# Shaping a minibinder for phosphoribosylformylglycinamidine cyclo-ligase

Our target is phosphoribosylformylglycinamidine cyclo-ligase from Thermoplasmata, or possibly one domain of it: MRPGDAIIGIESSGIHSNGYTLARKVFTENGYSFHDEMDEIGVIGTALLEPTRIYVKEILELWQHVDVKGIAHITGSGLRKIARLSKDVCFTIDEPLQPQPIFRIIQKLGNVSDSEMYRTFNMGMGMAVIVAKEYAENALDILTRYHTAQVVGNVREGSGVEIPSLGIHI

We begin with this 63-residue minibinder: MSKKEILKIILEFLKEILEGKVPSDESLKKYMPAIEKFAKKYGIKVDIEKEEDGEYSVFLRKL

Folding the sequences together gives this model.
């Protein structure tokens, strides 16, 4: 991986299974039942149980047609997972995918900072794919046939993962 | 076996982990060397890490 490589984010379906325990705790500690309804997400229990998105087909197709440098599944440790792909570069997220409403509800109920939310949850991005810049359009042509995907940023000199617009560096 | 077929096998195994269907620690320990050796033959490094909360993280890198 080197400066200039593109970071492509693939949309999650919501909390995914890896986020259940913490999400469930936030609702129960704030007096909600999983049978309760909330605007934007409907029945809380149904929203929490939204099936984890499966990325196998698009990753297989992508790997055969594009020079993929790395792939990270974004789990309960949030965006910092991307940094495990390389410690010699910074992963700069300039245009993050928009989190689904359930994340903002959890953030409000738990009184959680943006930084902690991105350290804990996928925040709408279930997979990060690193490709050479010249392959970004080809990669998107493949990925968007399956799920919403976009270039969310690029690799730069430095270390860690950052979202400059939110003042996040992790 | 083709690069596509091997990657499919790796991703299907990892799919269960990603869906929260965690194999036993013994099963994962038993099979990871074979998965890593297989992937390396095709220029792929596979890393699976167990987090403190029992969650697994999956990383694929080009060798």
């Amino acid at each position: 991986m080197r400066p200039g490589d593109a970071i492509i984010g693939i949309e999650s379906s919501g909390i995914h299974s890896n986020g259940y325990t913490l999400a469930r705790k936030v609702f129960t500690e704030n007096g909600y039942s999983f049978h309760d309804e909330m605007d934007e997400i409907g029945v809380i229990g149904t929203a929490l149980l939204e099936p984890t998105r499966i990325y196998v087909k698009e990753i297989l197709e992508l790997w055969q047609h594009v020079d993929v440098k790395g792939i990270a599944h974004i789990t309960g440790s949030g965006l910092r997972k991307i940094a495990r792909l390389s410690k010699d570069v910074c992963f700069t997220i300039d245009e993050p995918l928009q989190p689904q409403p359930i994340f903002r509800i959890i953030q409000k109920l738990g009184n959680v900072s943006d930084s902690e939310m991105y350290r804990t949850f996928n925040m709408g991005m279930g997979m990060a794919v690193i490709v050479a810049k010249e392959y970004a359009e080809n990669a998107l042509d493949i990925l968007t046939r399956y799920h919403t995907a976009q270039v969310v940023g690029n690799v730069r000199e430095g270390s860690g993962v950052e979202i400059p617009s939110l003042g996040i560096h992790i | 076996m083709s690069k596509k077929e091997i990657l499919k096998i790796i991703l299907e195994f990892l799919k269960e982990i990603l869906e929260g269907k965690v194999p036993s620690d013994e099963s994962l320990k038993k099979y990871m060397p074979a998965i890593e050796k297989f992937a390396k033959k095709y220029g792929i490094k596979v890393d699976i890490e167990k987090e403190e909360d029992g969650e697994y993280s999956v990383f694929l890198r080009k060798l």

The site combines a helical face around target V56, L60 and W63, a strand from K69 to H73, and a neighboring helix bearing K81, R84 and L85. The binder lays its first helix on the helical face and pairs its second strand with the target's strand. Every structure and outcome we discuss is computed, not measured.

## 1. L60Q

We start with L60Q, on the binder's second strand, and it is predicted to be damaging. The leucine rests against target W63 and I71 while its backbone hydrogen-bonds to I71. With glutamine, no reliable pose emerges, probably because a polar amide suits this greasy spot poorly. The starting design remains the running best.

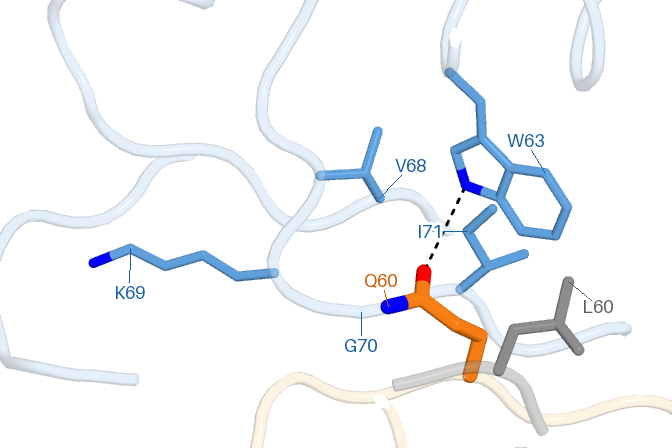
Binder L60Q beside target W63 and I71, with the old side chain gray, the new one orange and target residues blue. The close-ups each come from a single predicted structure, whose polar contacts are dashed; the text follows the consensus of the predictions, so the two can differ.

## 2. R61I

One position along, R61I is predicted to be advantageous. The arginine's hydrogen bond to the backbone of target R84 goes, but isoleucine still touches L85. Salt bridges also form from binder D47 to target R84 and from binder E49 to target K81. Removing a positive charge beside a basic patch may be what helps, and we carry R61I forward.

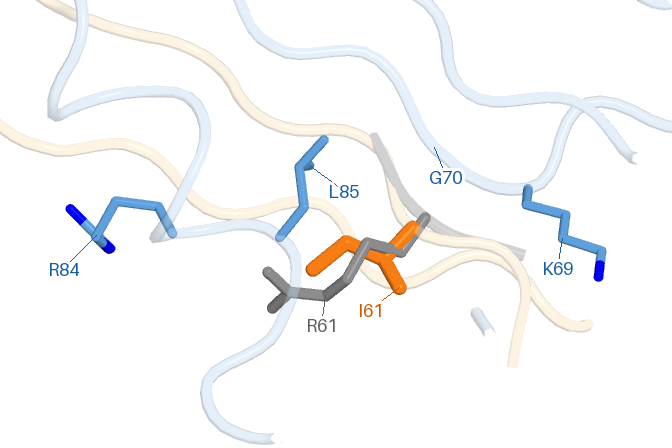
Binder R61I with target R84 and L85.

## 3. L7D

With L7D in the first helix, the binder is predicted to bind more weakly. Leucine lies against target L60 and W63, whereas aspartate finds no lasting partner, and binder K4 loses target Q64 as well. A short, charged side chain seems unable to cover this hydrophobic surface. L7 stays.

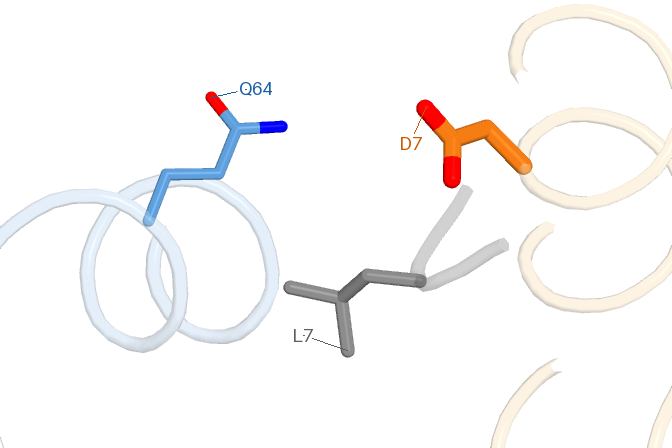
Binder L7D near target Q64, with the old binder laid onto the new pose.

## 4. K4L, K8R and V58L

Together, K4L, K8R and V58L are predicted to tighten binding. On the helix, L4 keeps the contact with target Q64 but gives up lysine's hydrogen bond, and R8 settles against target L60, which K8 only grazes. On the strand, position 58 retains its backbone bond to target H73. Fuller coverage of the helical face is a plausible reason, though we cannot credit any single mutation. All three enter the running best.

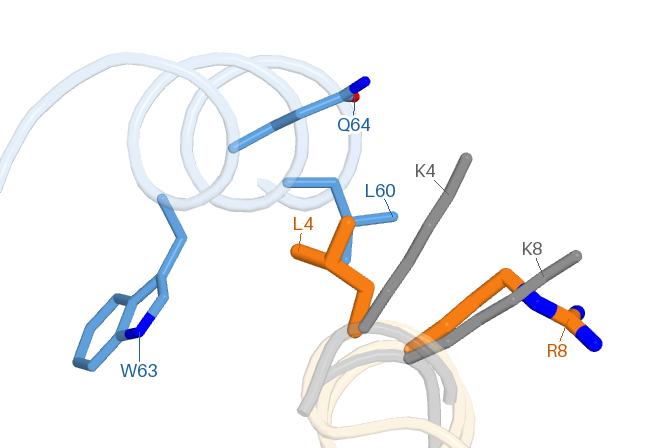
Binder K4L and K8R with target L60, W63 and Q64.

## 5. S57A

S57A, on the second strand, is predicted to be damaging. Serine only brushes target H73, T75 and K81. Alanine sits against T75, while binder L18 loses target I54. The hydroxyl may suit these polar surroundings, but the contacts offer no clear explanation. We keep the serine.

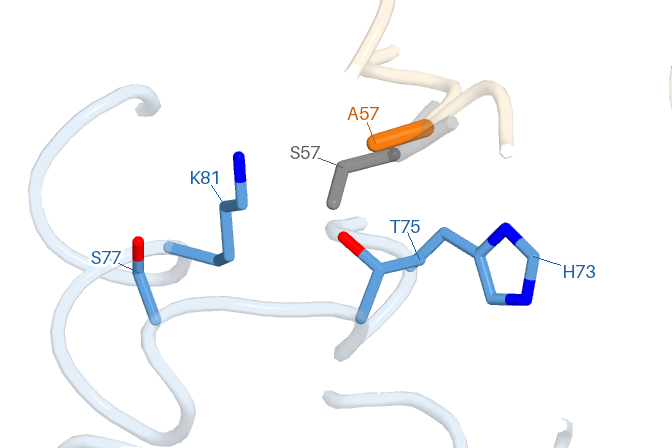
Binder S57A among target H73, T75 and K81.

## 6. E55T and L58E

The pair E55T and L58E is predicted to bind far more weakly. In the running best, E55 hydrogen-bonds to target S17, and the backbone of L58 pairs with target H73. The variant has no dependable pose. Putting a charge in place of leucine could unsettle the strand, though this trial cannot separate the two mutations. Both are dropped.

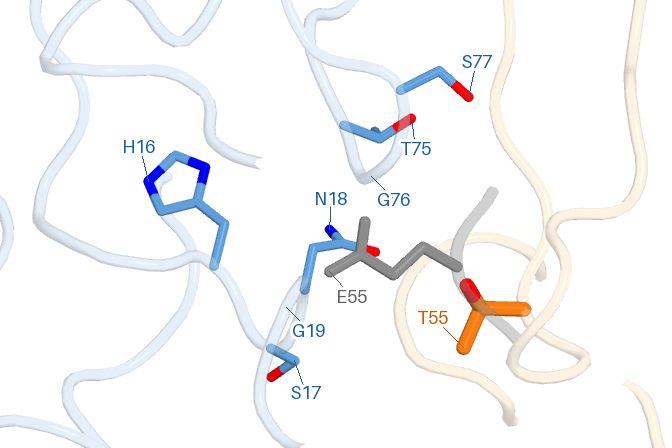
Binder E55T near target S17, N18 and T75.

## 7. K3W, I44L and D53Y

Combining K3W, I44L and D53Y is predicted to be severely damaging. Beforehand, K3 on the helix skims target W63, I44 on the first strand leans on it, and D53 in a loop touches target G19. Afterwards, the binder cannot be placed with confidence. Two bulky rings and a differently branched side chain arrive at once, so the cause stays open. We keep none of them.

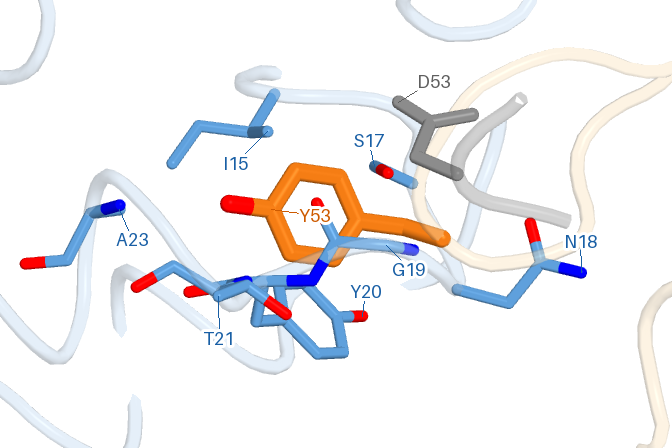
Binder D53Y near target N18 and G19, with the variant laid onto the earlier design's pose.

## 8. D47N and L58I

Weaker binding is predicted for D47N with L58I. Neutral asparagine loses the salt bridge that D47 makes from the first strand to target R84, while I58 preserves the backbone bond to target H73. Binder E51 gains a bridge to R84, but binder E49 loses its bridge to target K81. Either the missing charge or the new branching at 58 could be responsible. The running best stands.

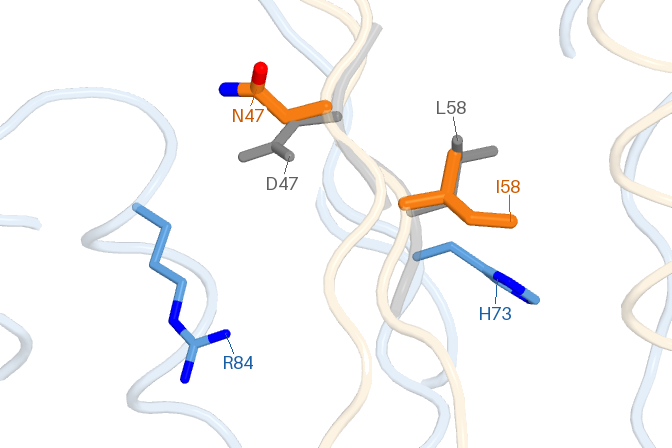
Binder L58I and D47N with target H73 and R84.

## 9. E55S

On its own, E55S is predicted to be tolerated, with little change in binding. Glutamate's hydrogen bond to target S17 disappears, and serine makes only glancing contact with S17, T75 and G76. That bond therefore seems dispensable. With nothing gained, we retain E55.

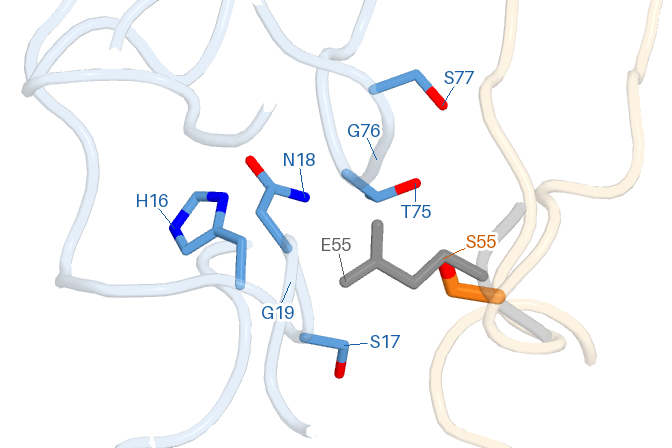
Binder E55S beside target S17, T75 and G76.

## 10. R8F

Back on the helix, R8F is predicted to weaken binding. Both side chains lie against target L60. Elsewhere, binder E51 gains a hydrogen bond to target T75, and binder L18 loses target I54. Perhaps this position prefers a flexible chain with a water-friendly tip to a rigid ring. R8 remains.

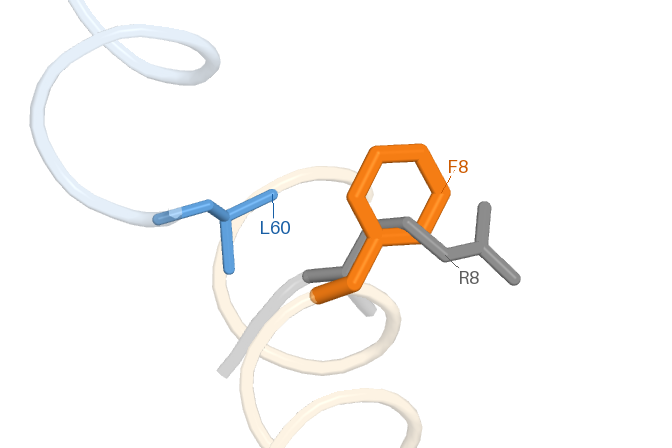
Binder R8F against target L60.

## 11. I44Q, E49H and L60K

For I44Q, E49H and L60K together, the prediction is much weaker binding. Binder I44 and L60 normally cover target W63, and E49 forms salt bridges with target K81 and R84. The variant gives no credible pose. Lysine at 60 echoes the glutamine of trial 1, although losing the other hydrophobic side chain or the acid may matter too. We discard all three.

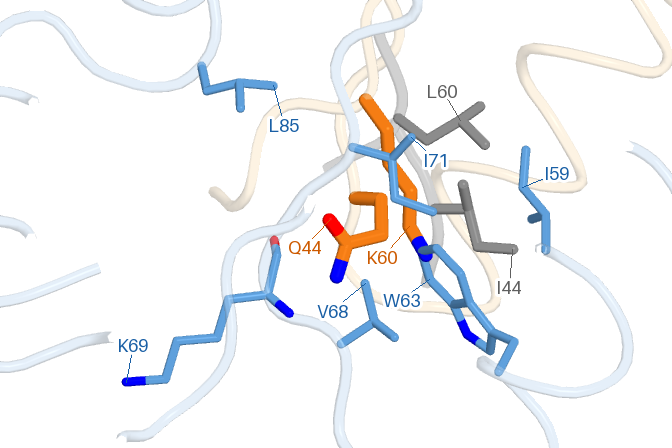
Binder L60K and I44Q near target W63 and I71, with the variant laid onto the earlier design's pose.

## 12. D53N

The loop mutation D53N is predicted to be tolerated, leaving binding about the same. Aspartate touches target G19, while asparagine just reaches toward S17 and N18. The charge at this edge of the site appears to matter little, and the running best is unchanged.

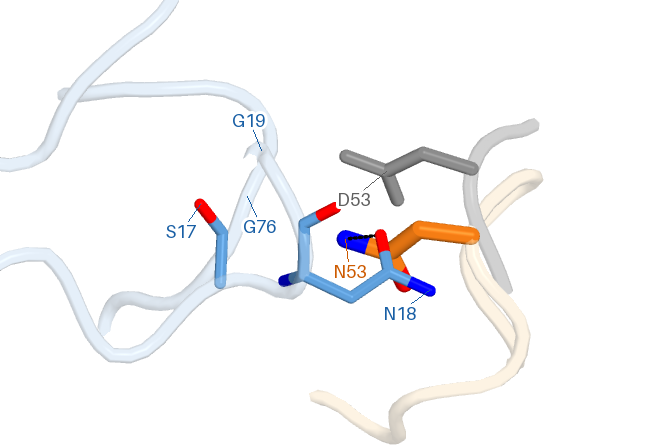
Binder D53N near target S17, N18 and G19.

## 13. F59R and L60I

F59R with L60I is predicted to be damaging. Binder F59 nestles among target A72, K81, R84 and L85. Arginine keeps much of that contact but brings its positive charge close to R84, and binder D47 loses its salt bridge there. I60 still touches target W63 and bonds to the backbone of I71, though it no longer packs against I71. Repulsion is a likely contributor, and we leave the pair behind.

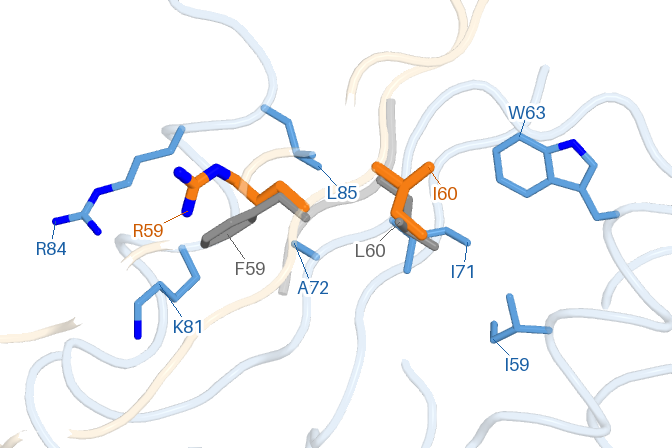
Binder F59R and L60I with target W63, I71, A72, K81, R84 and L85.

## 14. L11S and E19W

With L11S and E19W, binding is predicted to be far weaker. Binder L11 spans target V56, I59 and L60, but serine reaches only V56. Position 19 stays marginal, grazing target T52 instead of I54. Binder L4, L7 and R8 all lose contacts, while L14 and L18 gain some. This suggests that the helix shifts without a large hydrophobic anchor at 11, though tryptophan may contribute. Neither mutation is kept.

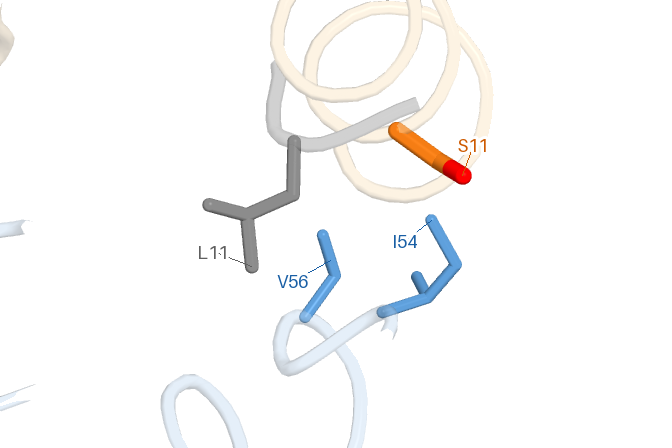
Binder L11S near target I54 and V56, with the old binder laid onto the new pose.

## 15. L14F

L14F, also in the first helix, is predicted to bind more tightly. Neither side chain makes a persistent target contact here. Instead, binder L18 gains target V56 as L11 and K15 lose it, and the backbone of binder I48 hydrogen-bonds to target R84. The larger ring may act indirectly by adjusting how the helix sits. F14 joins the running best.

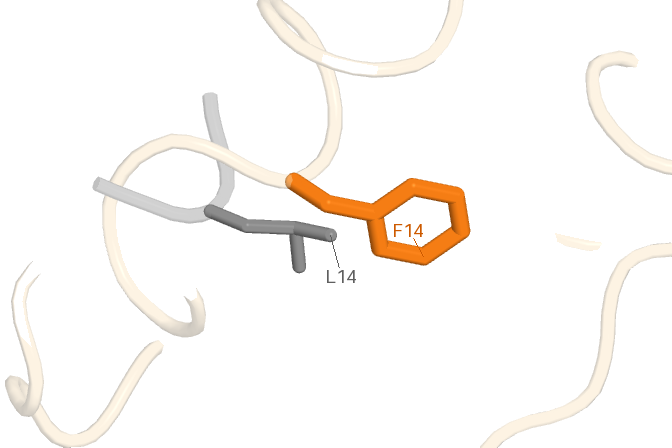
Binder L14F, with no target residue close enough to be drawn.

## 16. F59D and I61W

Together, F59D and I61W are predicted to be highly damaging. Aspartate forms a salt bridge with target K81 but gives up the ring's broad contact with A72, K81, R84 and L85. Tryptophan keeps touching target L85 and adds a hydrogen bond to its backbone, while binder I44 loses target W63. The new polar bonds apparently cannot repay the lost packing, though tryptophan's bulk may also cost something. We keep F59 and I61.

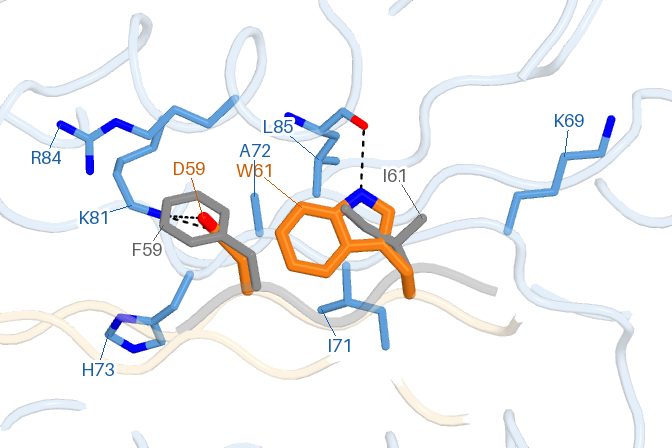
Binder F59D and I61W with target A72, K81, R84 and L85.

## 17. E55P

Binding is predicted to be essentially unchanged by E55P. In the running best, glutamate now hydrogen-bonds to target N18 and touches T75. Proline loses that bond and rests on S17 and T75. As with serine, the position seems to manage without an acid. We do not adopt the mutation.

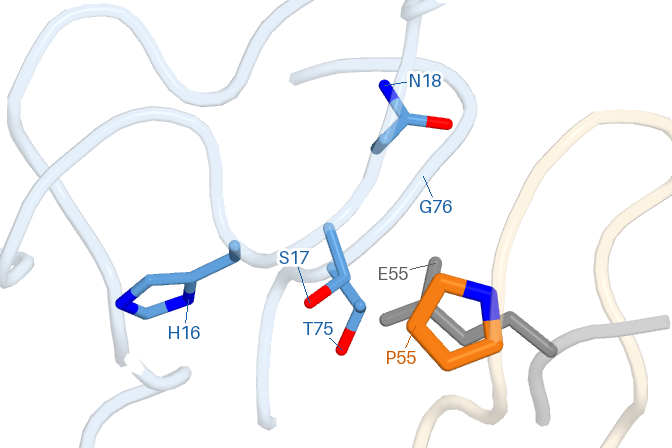
Binder E55P with target S17, N18 and T75.

## 18. I44Y and L60I

I44Y with L60I is predicted to be advantageous. Tyrosine maintains the contact with target W63 and adds a hydrogen bond to the backbone of V68. I60 packs against both target W63 and I71, whereas leucine in the running best now packs only against W63. Binder K3 and L4 also reach W63, though binder D47 loses its bridge to target R84.

Closer enclosure of W63 may explain the gain. We cannot divide the credit, but finding L60I here strengthens the case against F59R in trial 13. Both mutations are carried forward.

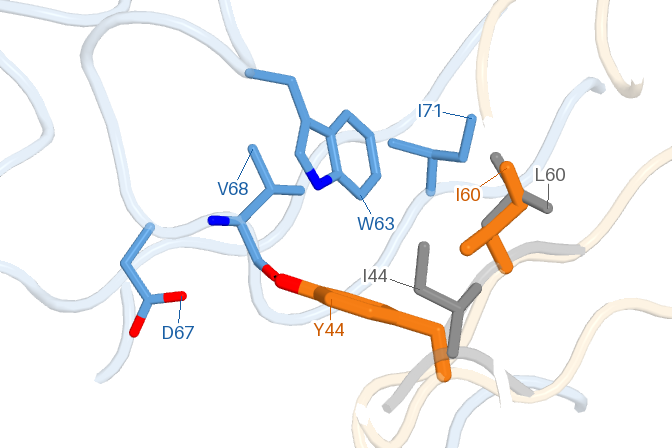
Binder L60I and I44Y with target W63, V68 and I71.

## 19. K15Q, E55I and F59E

K15Q, E55I and F59E together are predicted to bind more weakly. Q15 adds target V56 to its contact with I54, and I55 adds target S17 to N18 and T75. E59 still touches target A72, R84 and L85 but loses K81, and binder S57 loses a hydrogen bond to target T75. Suspicion falls on position 59, since every variant with a charge there fares worse, although none tests it alone. The running best holds.

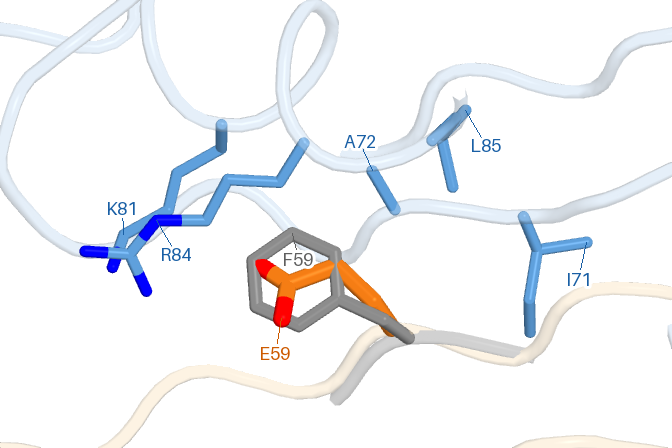
Binder F59E with target A72, K81, R84 and L85.

## What this target wants

The overall best comes from trial 18 and carries K4L, K8R, L14F, I44Y, V58L, L60I and R61I. It is predicted to bind far more tightly than the starting design, with a confidently modelled interface: MSKLEILRIILEFFKEILEGKVPSDESLKKYMPAIEKFAKKYGYKVDIEKEEDGEYSLFIIKL

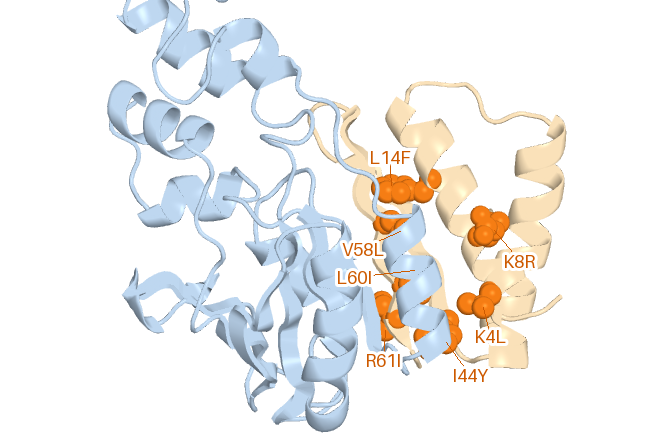
The whole final complex, with the target pale blue, the binder pale orange and side chains that differ from the start as orange spheres.

The predictions favor hydrophobic cover for the target's helical face. Binder L7 and L11 lie across target I59 and L60, while binder L4, Y44 and I60 gather around target W63. Arginine is preferred to phenylalanine at binder position 8. Phenylalanine is favored at 14, where it ends up touching target H73.

Along the target's strand, the favored binder pairs its backbone through positions 58, 60 and 62. It keeps serine at 57, leucine at 58, phenylalanine at 59, and isoleucine at 60 and 61. Binder E49 and E51 supply negative charge for the patch formed by target K81 and R84, while positions 53 and 55 accept some substitutions with little effect.

The predictions argue against polar or charged side chains at binder positions 7 and 60 and, less directly, at 11, 58 and 59. They also disfavor arginine at 61, beside the basic patch. Above all, they favor preserving hydrophobic packing over trading it for a new salt bridge.